# Nanobody changes against a YebC/PmpR family regulator

The target is a YebC/PmpR family DNA-binding transcriptional regulator from Streptococcus pneumoniae.

Target sequence: TRPPANVRAAFGKNGGNMGASGSVSYLFDNKGVIVFGGEDADAVFEQLLEADVDVDDVEAQEGTITVYTAPTDLHKAIVALRESGIEEFQVTELEMIPQSEVELSGEALETFEKLYSVLEDDEDVQKIYTNVDGF

Starting nanobody (numbered sequentially, not by an antibody scheme): EVQLVESGGGLVQAGGSLRLSCAASGFNFSLSYVTWYRQAPGKEREWVAAINRYGKIDYADSVKGRFTISRDNSKNTVYLQMNSLKPEDTAVYYCNVRDRISRGPPNSYWGQGTQVTVSS

Co-folded model of the target and the binder:
Amino acid sequence: TRPPANVRAAFGKNGGNMGASGSVSYLFDNKGVIVFGGEDADAVFEQLLEADVDVDDVEAQEGTITVYTAPTDLHKAIVALRESGIEEFQVTELEMIPQSEVELSGEALETFEKLYSVLEDDEDVQKIYTNVDGF
Amino acid sequence: EVQLVESGGGLVQAGGSLRLSCAASGFNFSLSYVTWYRQAPGKEREWVAAINRYGKIDYADSVKGRFTISRDNSKNTVYLQMNSLKPEDTAVYYCNVRDRISRGPPNSYWGQGTQVTVSS
């Protein structure tokens, strides 16, 4: 089997700066992403709303909080989080986030893994984006 | 600096067991997609097993029922328990970490590999 048509690789010196394809760019949103240690996603969401940050979502998983913002609000969100006492961030980036994800398993996942591995070996590929769930 | 270090390989008789470890440093991989691959001389690199960021596990058909992947996020370590080993499992085993959300390029990291040799 073949990977879904909406599987994409973007590459270049700045990750996706030159790599977005018009044929599949509609499957992804550019978002600000902030990752740090924490447990209470609802409290973080409320703090960011009070700071007038355009927050799309806040997730908590295994002691880690992930914040998704409008790309123009990334810096404002970082400032607000620092003012609340968070000093160490694992991620503060603009990222291409899939609008929806597909789940692969078994043979389909094995086929996808082969493709992904080939792209990883390509020296011109610096960052790989996919809508396969769980990445 | 991100590093992945595999260990636990060695020589074992067919039917035996080994437990591979992949220890990560330089970032917290609790939300990362972690896989094991293997490569025998002259052959293509072959996917073996994966555990995604939510804990969902998948195996290649050739190892299903014999190999078990697990993750201990408190130690930034992934394991591959290999039971009922066969000579065809002989390969260098690599761990790989992938992250959709990263600190920038690259968003994929490979270890140096650990040799597993299964004698008949």

All structures here, and all calls on whether a change helps or hurts binding, are computed rather than measured.

## Trial 1: I101L

Taken on its own, I101L appears to strongly disfavor binding compared with the starting design, our first reference. Binder I101, in CDR3, rests against target V33, Y68 and V91 on a β-sheet surface. With leucine, the complex cannot be placed reliably. Leucine is similarly hydrophobic but branches farther from the backbone, so shape may matter here.

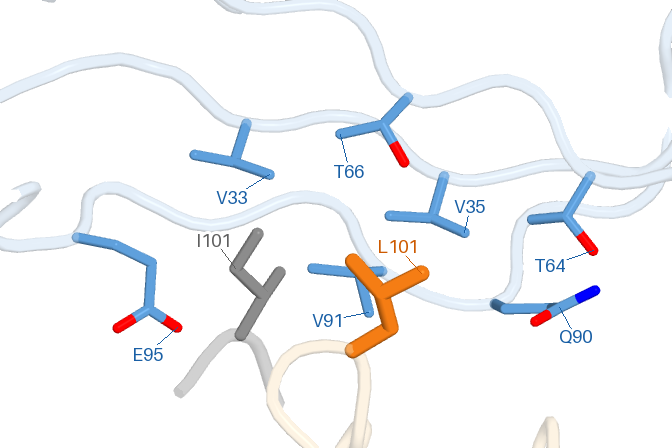
I101L overlaid on the reference pose near target V33, V35 and V91, with the old side chain gray, the new one orange and target residues blue. Here and below, any dashes link polar atoms that lie close in one sampled model; the description keeps to bonds found in a majority of the models.

## Trial 2: R98K

The binder with R98K should bind far less avidly than the reference. CDR3 residue R98 forms salt bridges with target E113 and E120 and lies against Y116, all on a helix. The lysine variant has no dependable pose. Lysine keeps the charge but offers fewer hydrogen-bond donors, which may be too little support for the loop as it stands.

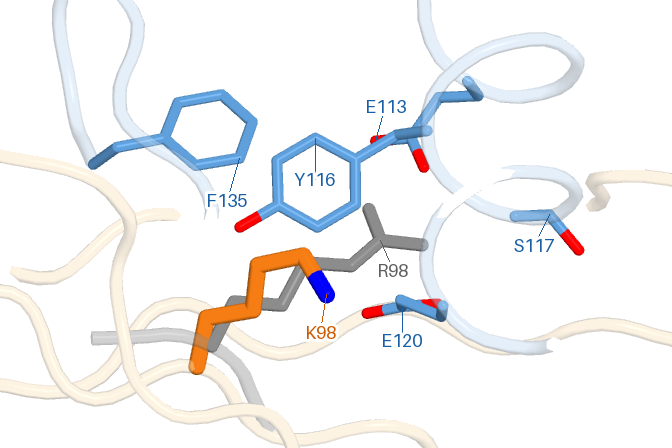
R98K laid onto the reference pose beside target E113, Y116 and E120.

## Trial 3: Y54K

Per the model, Y54K probably does not alter affinity. In CDR2, Y54 leans on target G134, whereas lysine makes salt bridges with target E101 and D133, a sensible match for these acidic loops. Elsewhere, binder T35 gains a hydrogen bond to target E113, but binder L31 and Y37 lose contacts. The gains and losses may cancel, and the reference stays.

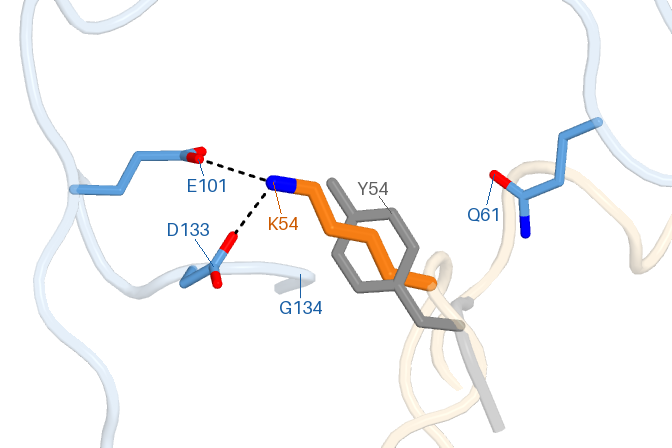
Y54K with target E101, D133 and G134.

## Trial 4: R100L/R103N

Taken together, R100L/R103N appear to disfavor binding heavily. In CDR3, R100 pairs with target E101 and packs against F135, while R103 only grazes target Q90, V91 and E93. No trustworthy pose emerges for the variant. Removing positive charge opposite an acidic surface is a plausible cause, but the two changes cannot be separated.

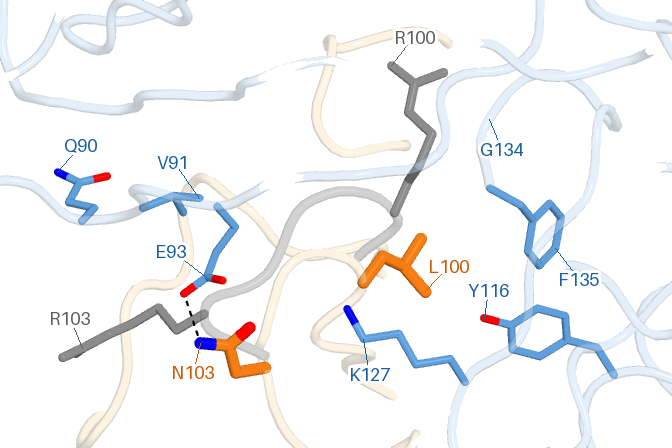
R100L/R103N with target Q90, V91, E93 and F135.

## Trial 5: Y54W/R98K

The binder with Y54W/R98K should bind much less avidly than the reference. Tryptophan puts a larger ring where CDR2 meets target G134, and lysine again replaces the arginine between target E113 and E120. The binding geometry is left unresolved. Since R98K alone already gives a large drop, we learn little about tryptophan.

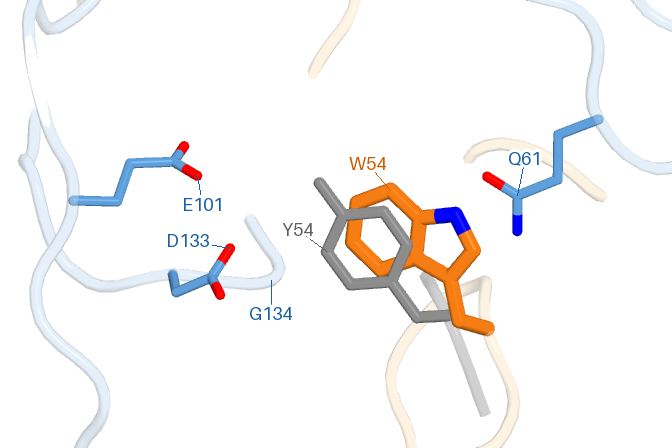
Y54W overlaid on the reference pose near target E101, D133 and G134.

## Trial 6: R98K/S102T

Per the model, R98K/S102T probably lowers affinity sharply. Binder S102, in CDR3, hydrogen-bonds through its backbone to target E95. Threonine could in principle keep that bond, though its extra methyl restricts the backbone. There is no reliable pose to check, and R98K could account for the loss by itself.

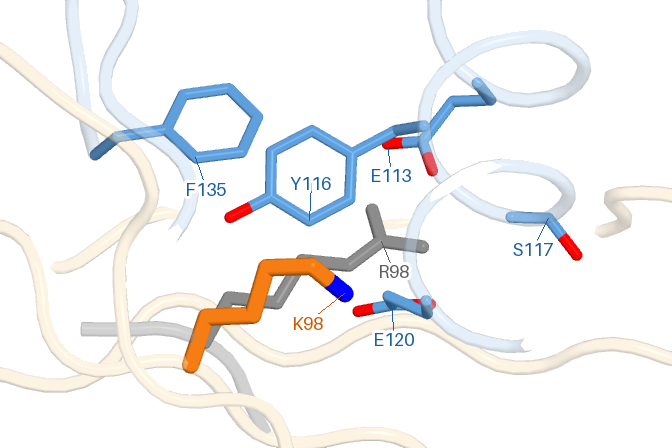
R98K from this pair, laid onto the reference pose beside target E113, Y116 and E120.

## Trial 7: R98L/P106K

As a pair, R98L/P106K appears to strongly disfavor binding. Leucine cannot reproduce the salt bridges from binder R98 to target E113 and E120. Farther along CDR3, P106 only brushes target Q126, and lysine there adds charge and backbone freedom. The variant has no convincing pose, and either change could be responsible.

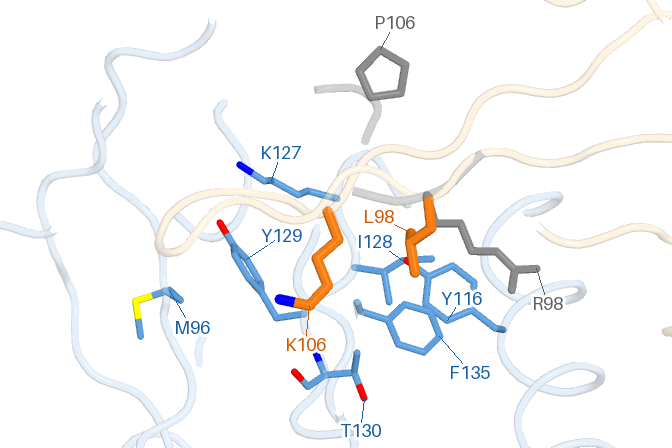
R98L/P106K overlaid on the reference pose near target Y116, K127, I128 and F135.

## Trial 8: P105Y

The binder with P105Y should bind less avidly than the reference. CDR3 residue P105 sits against target Q126, and with tyrosine the placement becomes uncertain. Proline limits backbone motion, so my guess is that it helps hold a loop shape that a bulky aromatic residue does not preserve.

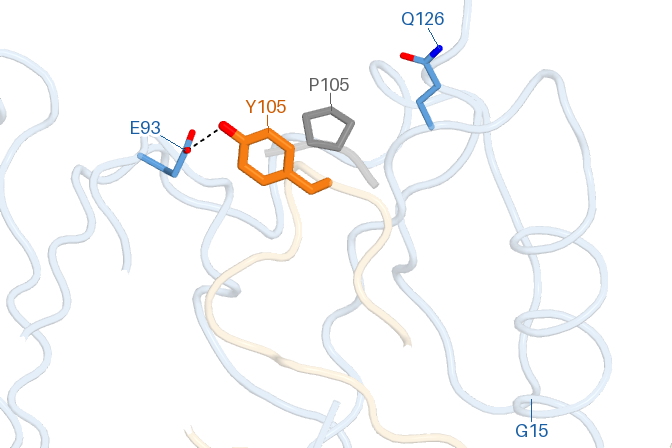
P105Y with target G15, E93 and Q126.

## Trial 9: G104S

Per the model, G104S probably causes a large drop in affinity. Binder G104 has no consistent contact with the target, and the serine variant has no dependable pose, so contacts do not explain this. Glycine can take backbone angles that other residues find costly, and CDR3 may need them here.

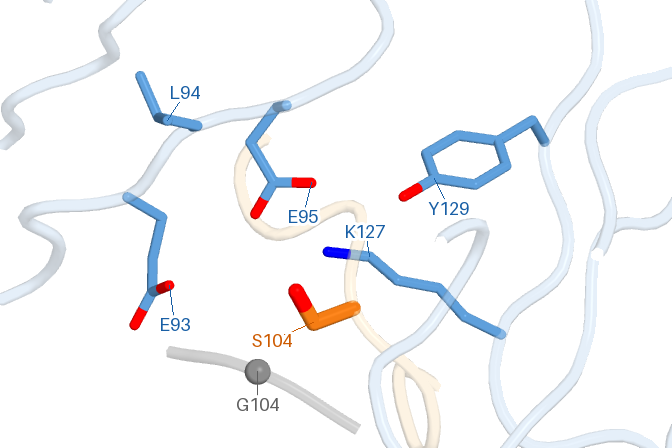
G104S laid onto the reference pose near target E93, E95, K127 and Y129.

## Trial 10: D58G

Taken on its own, D58G appears to disfavor binding. Binder D58, in CDR2, packs against target S105 and L109, where a loop leads into a helix. Glycine leaves no side chain to do this, and the pose becomes unreliable. Lost packing or a looser binder backbone could be the reason.

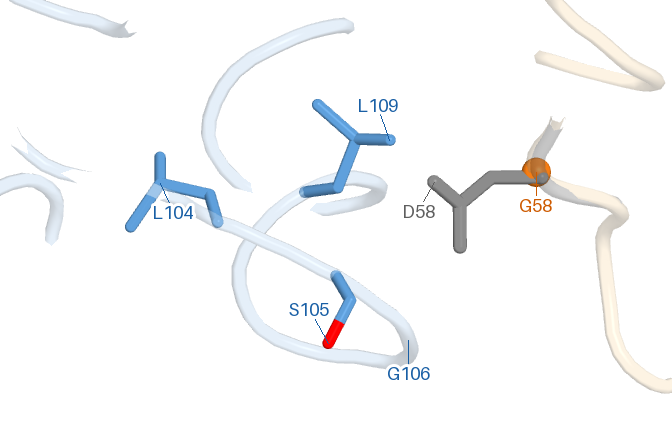
D58G overlaid on the reference pose beside target S105, G106 and L109.

## Trial 11: I101M

The binder with I101M should bind far less avidly than the reference. Methionine offers a longer, flexible side chain where isoleucine meets target V33, Y68 and V91, and no credible pose results. Together with I101L, this suggests that hydrophobicity is not enough and that the compact, β-branched shape counts.

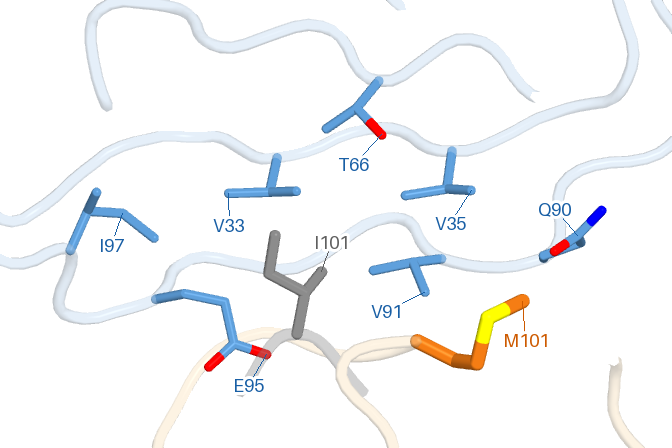
I101M laid onto the reference pose near target V33, V35, V91 and I97.

## Trial 12: R98K/P106V

Per the model, R98K/P106V probably boosts affinity greatly, and it becomes the new reference. Binder K98 keeps the salt bridge to target E113 and the packing on Y116, gives up E120 and adds contact with F135. Where binder P106 merely skimmed target Q126, V106 packs against Y116 and makes a backbone-to-backbone hydrogen bond with I128.

The pose shifts as well. Binder Y33, R53 and Y54 gain contacts along target D133 to F135, while binder L31 and R53 let go of the area around target Q61.

Comparison with trial 2 shows that P106V makes the difference when lysine is at 98. Valine has the backbone NH that proline lacks and favors an extended chain, which may let CDR3 pair with the target backbone. P106V is untested with R98, so we cannot say whether the lysine helps or is just tolerated.

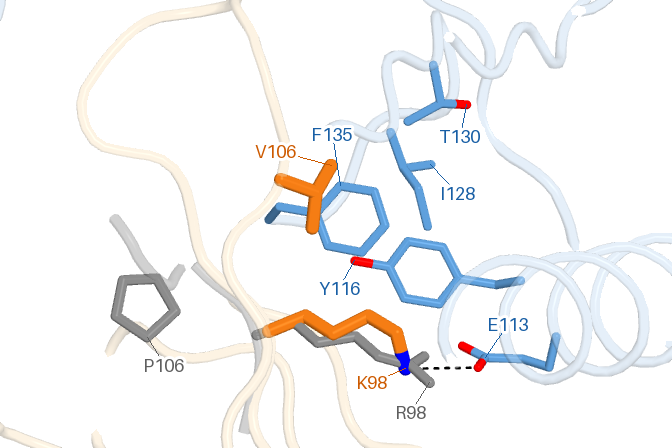
R98K/P106V, with the old binder laid onto the new pose, near target E113, Y116, I128 and F135.

## Trial 13: S108R

Taken on its own, S108R appears to disfavor binding severely. CDR3 residue S108 hydrogen-bonds to target E120. Arginine looks like a natural partner for glutamate, yet the variant has no reliable pose. There may be room beside this helix only for a short side chain.

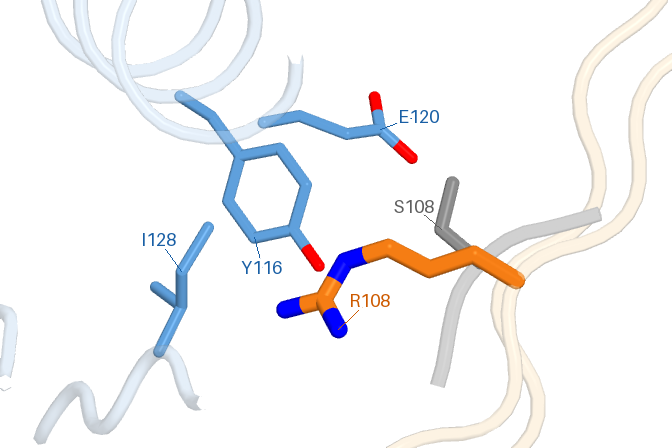
S108R overlaid on the reference pose beside target Y116, E120 and I128.

## Trial 14: K98P/R103Y

The binder with K98P/R103Y should bind much less avidly than the reference. Proline removes the charge facing target E113 and constrains the base of CDR3. Binder R103 is well engaged in this reference, with a salt bridge to target E59, hydrogen bonds to Y68 and packing on Y68 and I97. Tyrosine cannot supply that salt bridge. The variant's pose is unresolved, and both changes are suspects.

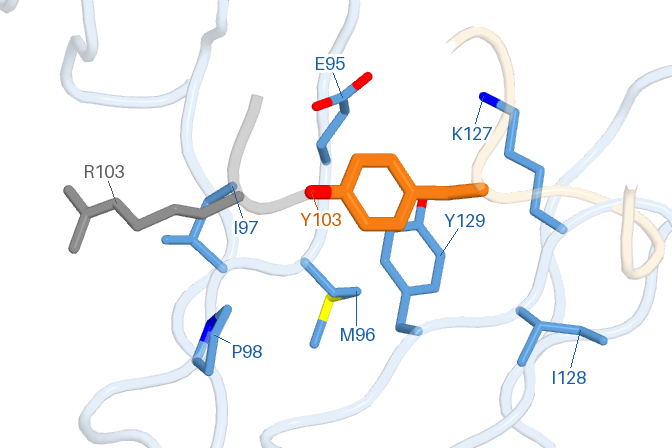
R103Y laid onto the reference pose near target E95, I97, P98 and Y129.

## Trial 15: Y33S

Per the model, Y33S probably lowers affinity. In CDR1, Y33 hydrogen-bonds to target E113 and packs against E113, G134 and F135. Serine only just reaches G134 and F135. Binder T35 picks up a hydrogen bond to E113, but binder R45, K56 and S102 lose hydrogen bonds elsewhere. Tyrosine's reach and bulk seem useful for spanning the target's helix and its C-terminal end.

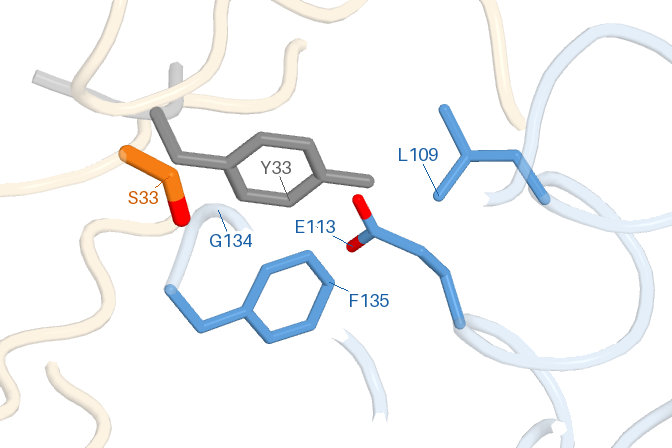
Y33S with target L109, E113, G134 and F135.

## Trial 16: D99F

Taken on its own, D99F appears to favor binding, and it joins R98K/P106V in the reference. Both aspartate and phenylalanine at this CDR3 position make only glancing contact with target F135. Binder V106 gains packing on F135, while binder Y33, Y37 and K98 lose contacts. These shifts do not clearly explain the gain. Removing a negative charge near an acidic target, or steadying the loop, might contribute.

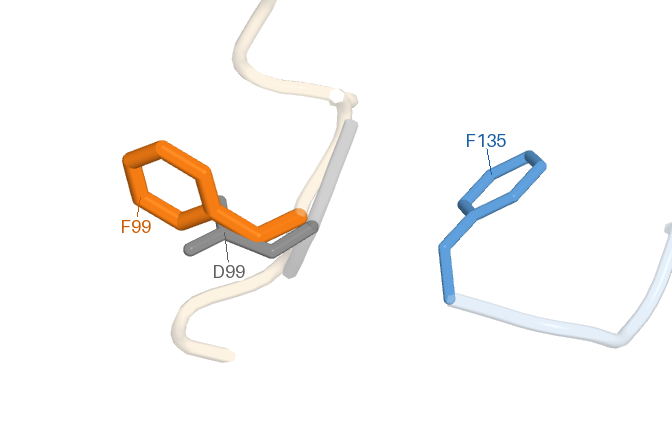
D99F beside target F135.

## Trial 17: S30R/L31N

The binder with S30R/L31N should bind about as avidly as the reference, which is kept. In CDR1, S30 has no lasting target contact, and arginine only brushes target E62. Binder L31 packs on target Q61, whereas asparagine lightly touches Q61, E62 and F135. Binder K98 regains its packing on F135. This edge of the interface seems tolerant, although the two effects could offset each other.

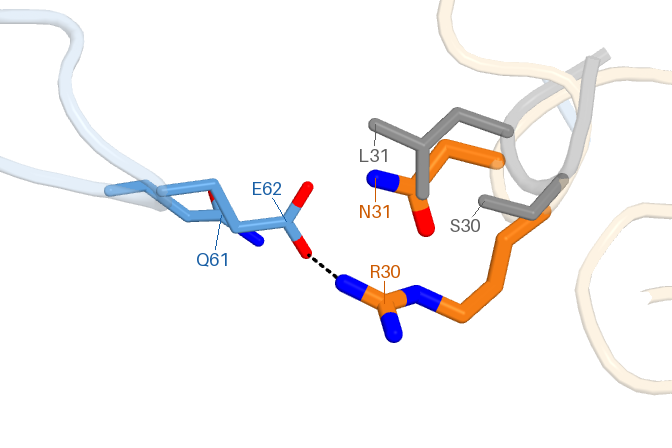
S30R/L31N with target Q61 and E62.

## Trial 18: I101S

Per the model, I101S probably lowers affinity a great deal. In the current reference, binder I101 packs against target V35. Serine makes only faint contact with V35, T66 and V91. A small polar side chain presumably leaves this hydrophobic patch poorly covered, consistent with the earlier preference for isoleucine.

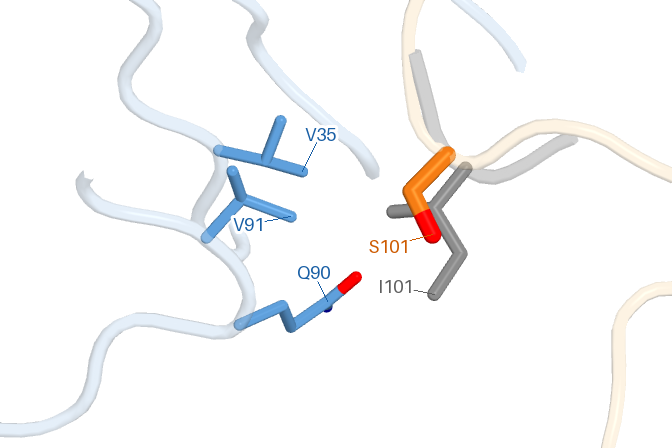
I101S with target V35, Q90 and V91.

## The final design and what the target favors

The best design overall carries R98K/D99F/P106V. It is predicted to bind far better than the start, though its modelled interface is only moderately confident.

Final sequence: EVQLVESGGGLVQAGGSLRLSCAASGFNFSLSYVTWYRQAPGKEREWVAAINRYGKIDYADSVKGRFTISRDNSKNTVYLQMNSLKPEDTAVYYCNVKFRISRGPVNSYWGQGTQVTVSS

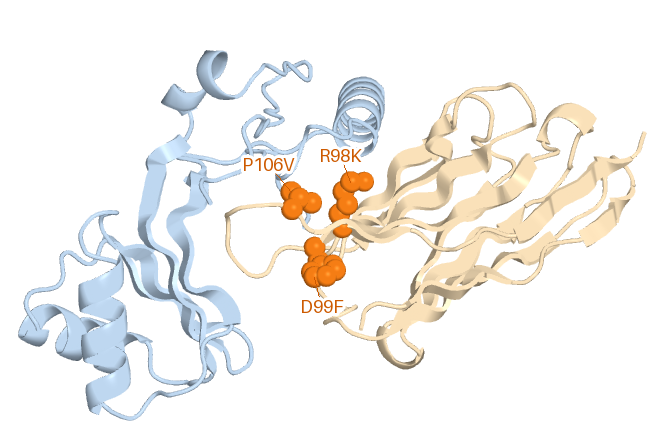
The whole final complex, with the target pale blue, the binder pale orange and side chains that differ from the start as orange spheres.

The predictions favor an interface carried largely by CDR3. They prefer isoleucine at binder 101 against the target's sheet, and valine at 106, where it pairs with the backbone of target I128 and packs on Y116 and F135. Phenylalanine is preferred over aspartate at binder 99, for reasons that remain unclear.

The target's acidic residues are met by positive side chains: binder K98 at E113, R100 at E101 and R103 at E59. Lysine at 98 fares well only alongside V106, and the support for R100 and R103 comes from contacts and paired changes. Extra positive charge is not automatically useful, since it brings no predicted gain at binder 54 and a large loss at 108.

Around that core, the predictions favor tyrosine at binder 33 for target E113 and F135, aspartate at 58 against target S105 and L109, and a small hydrogen-bonding serine at 108 for target E120. Binder positions 30, 31 and 54 look more forgiving. The changes to avoid are replacing I101, even with a similar hydrophobe, shrinking Y33 or D58, crowding position 108, and disturbing G104 or P105, which probably shape the loop.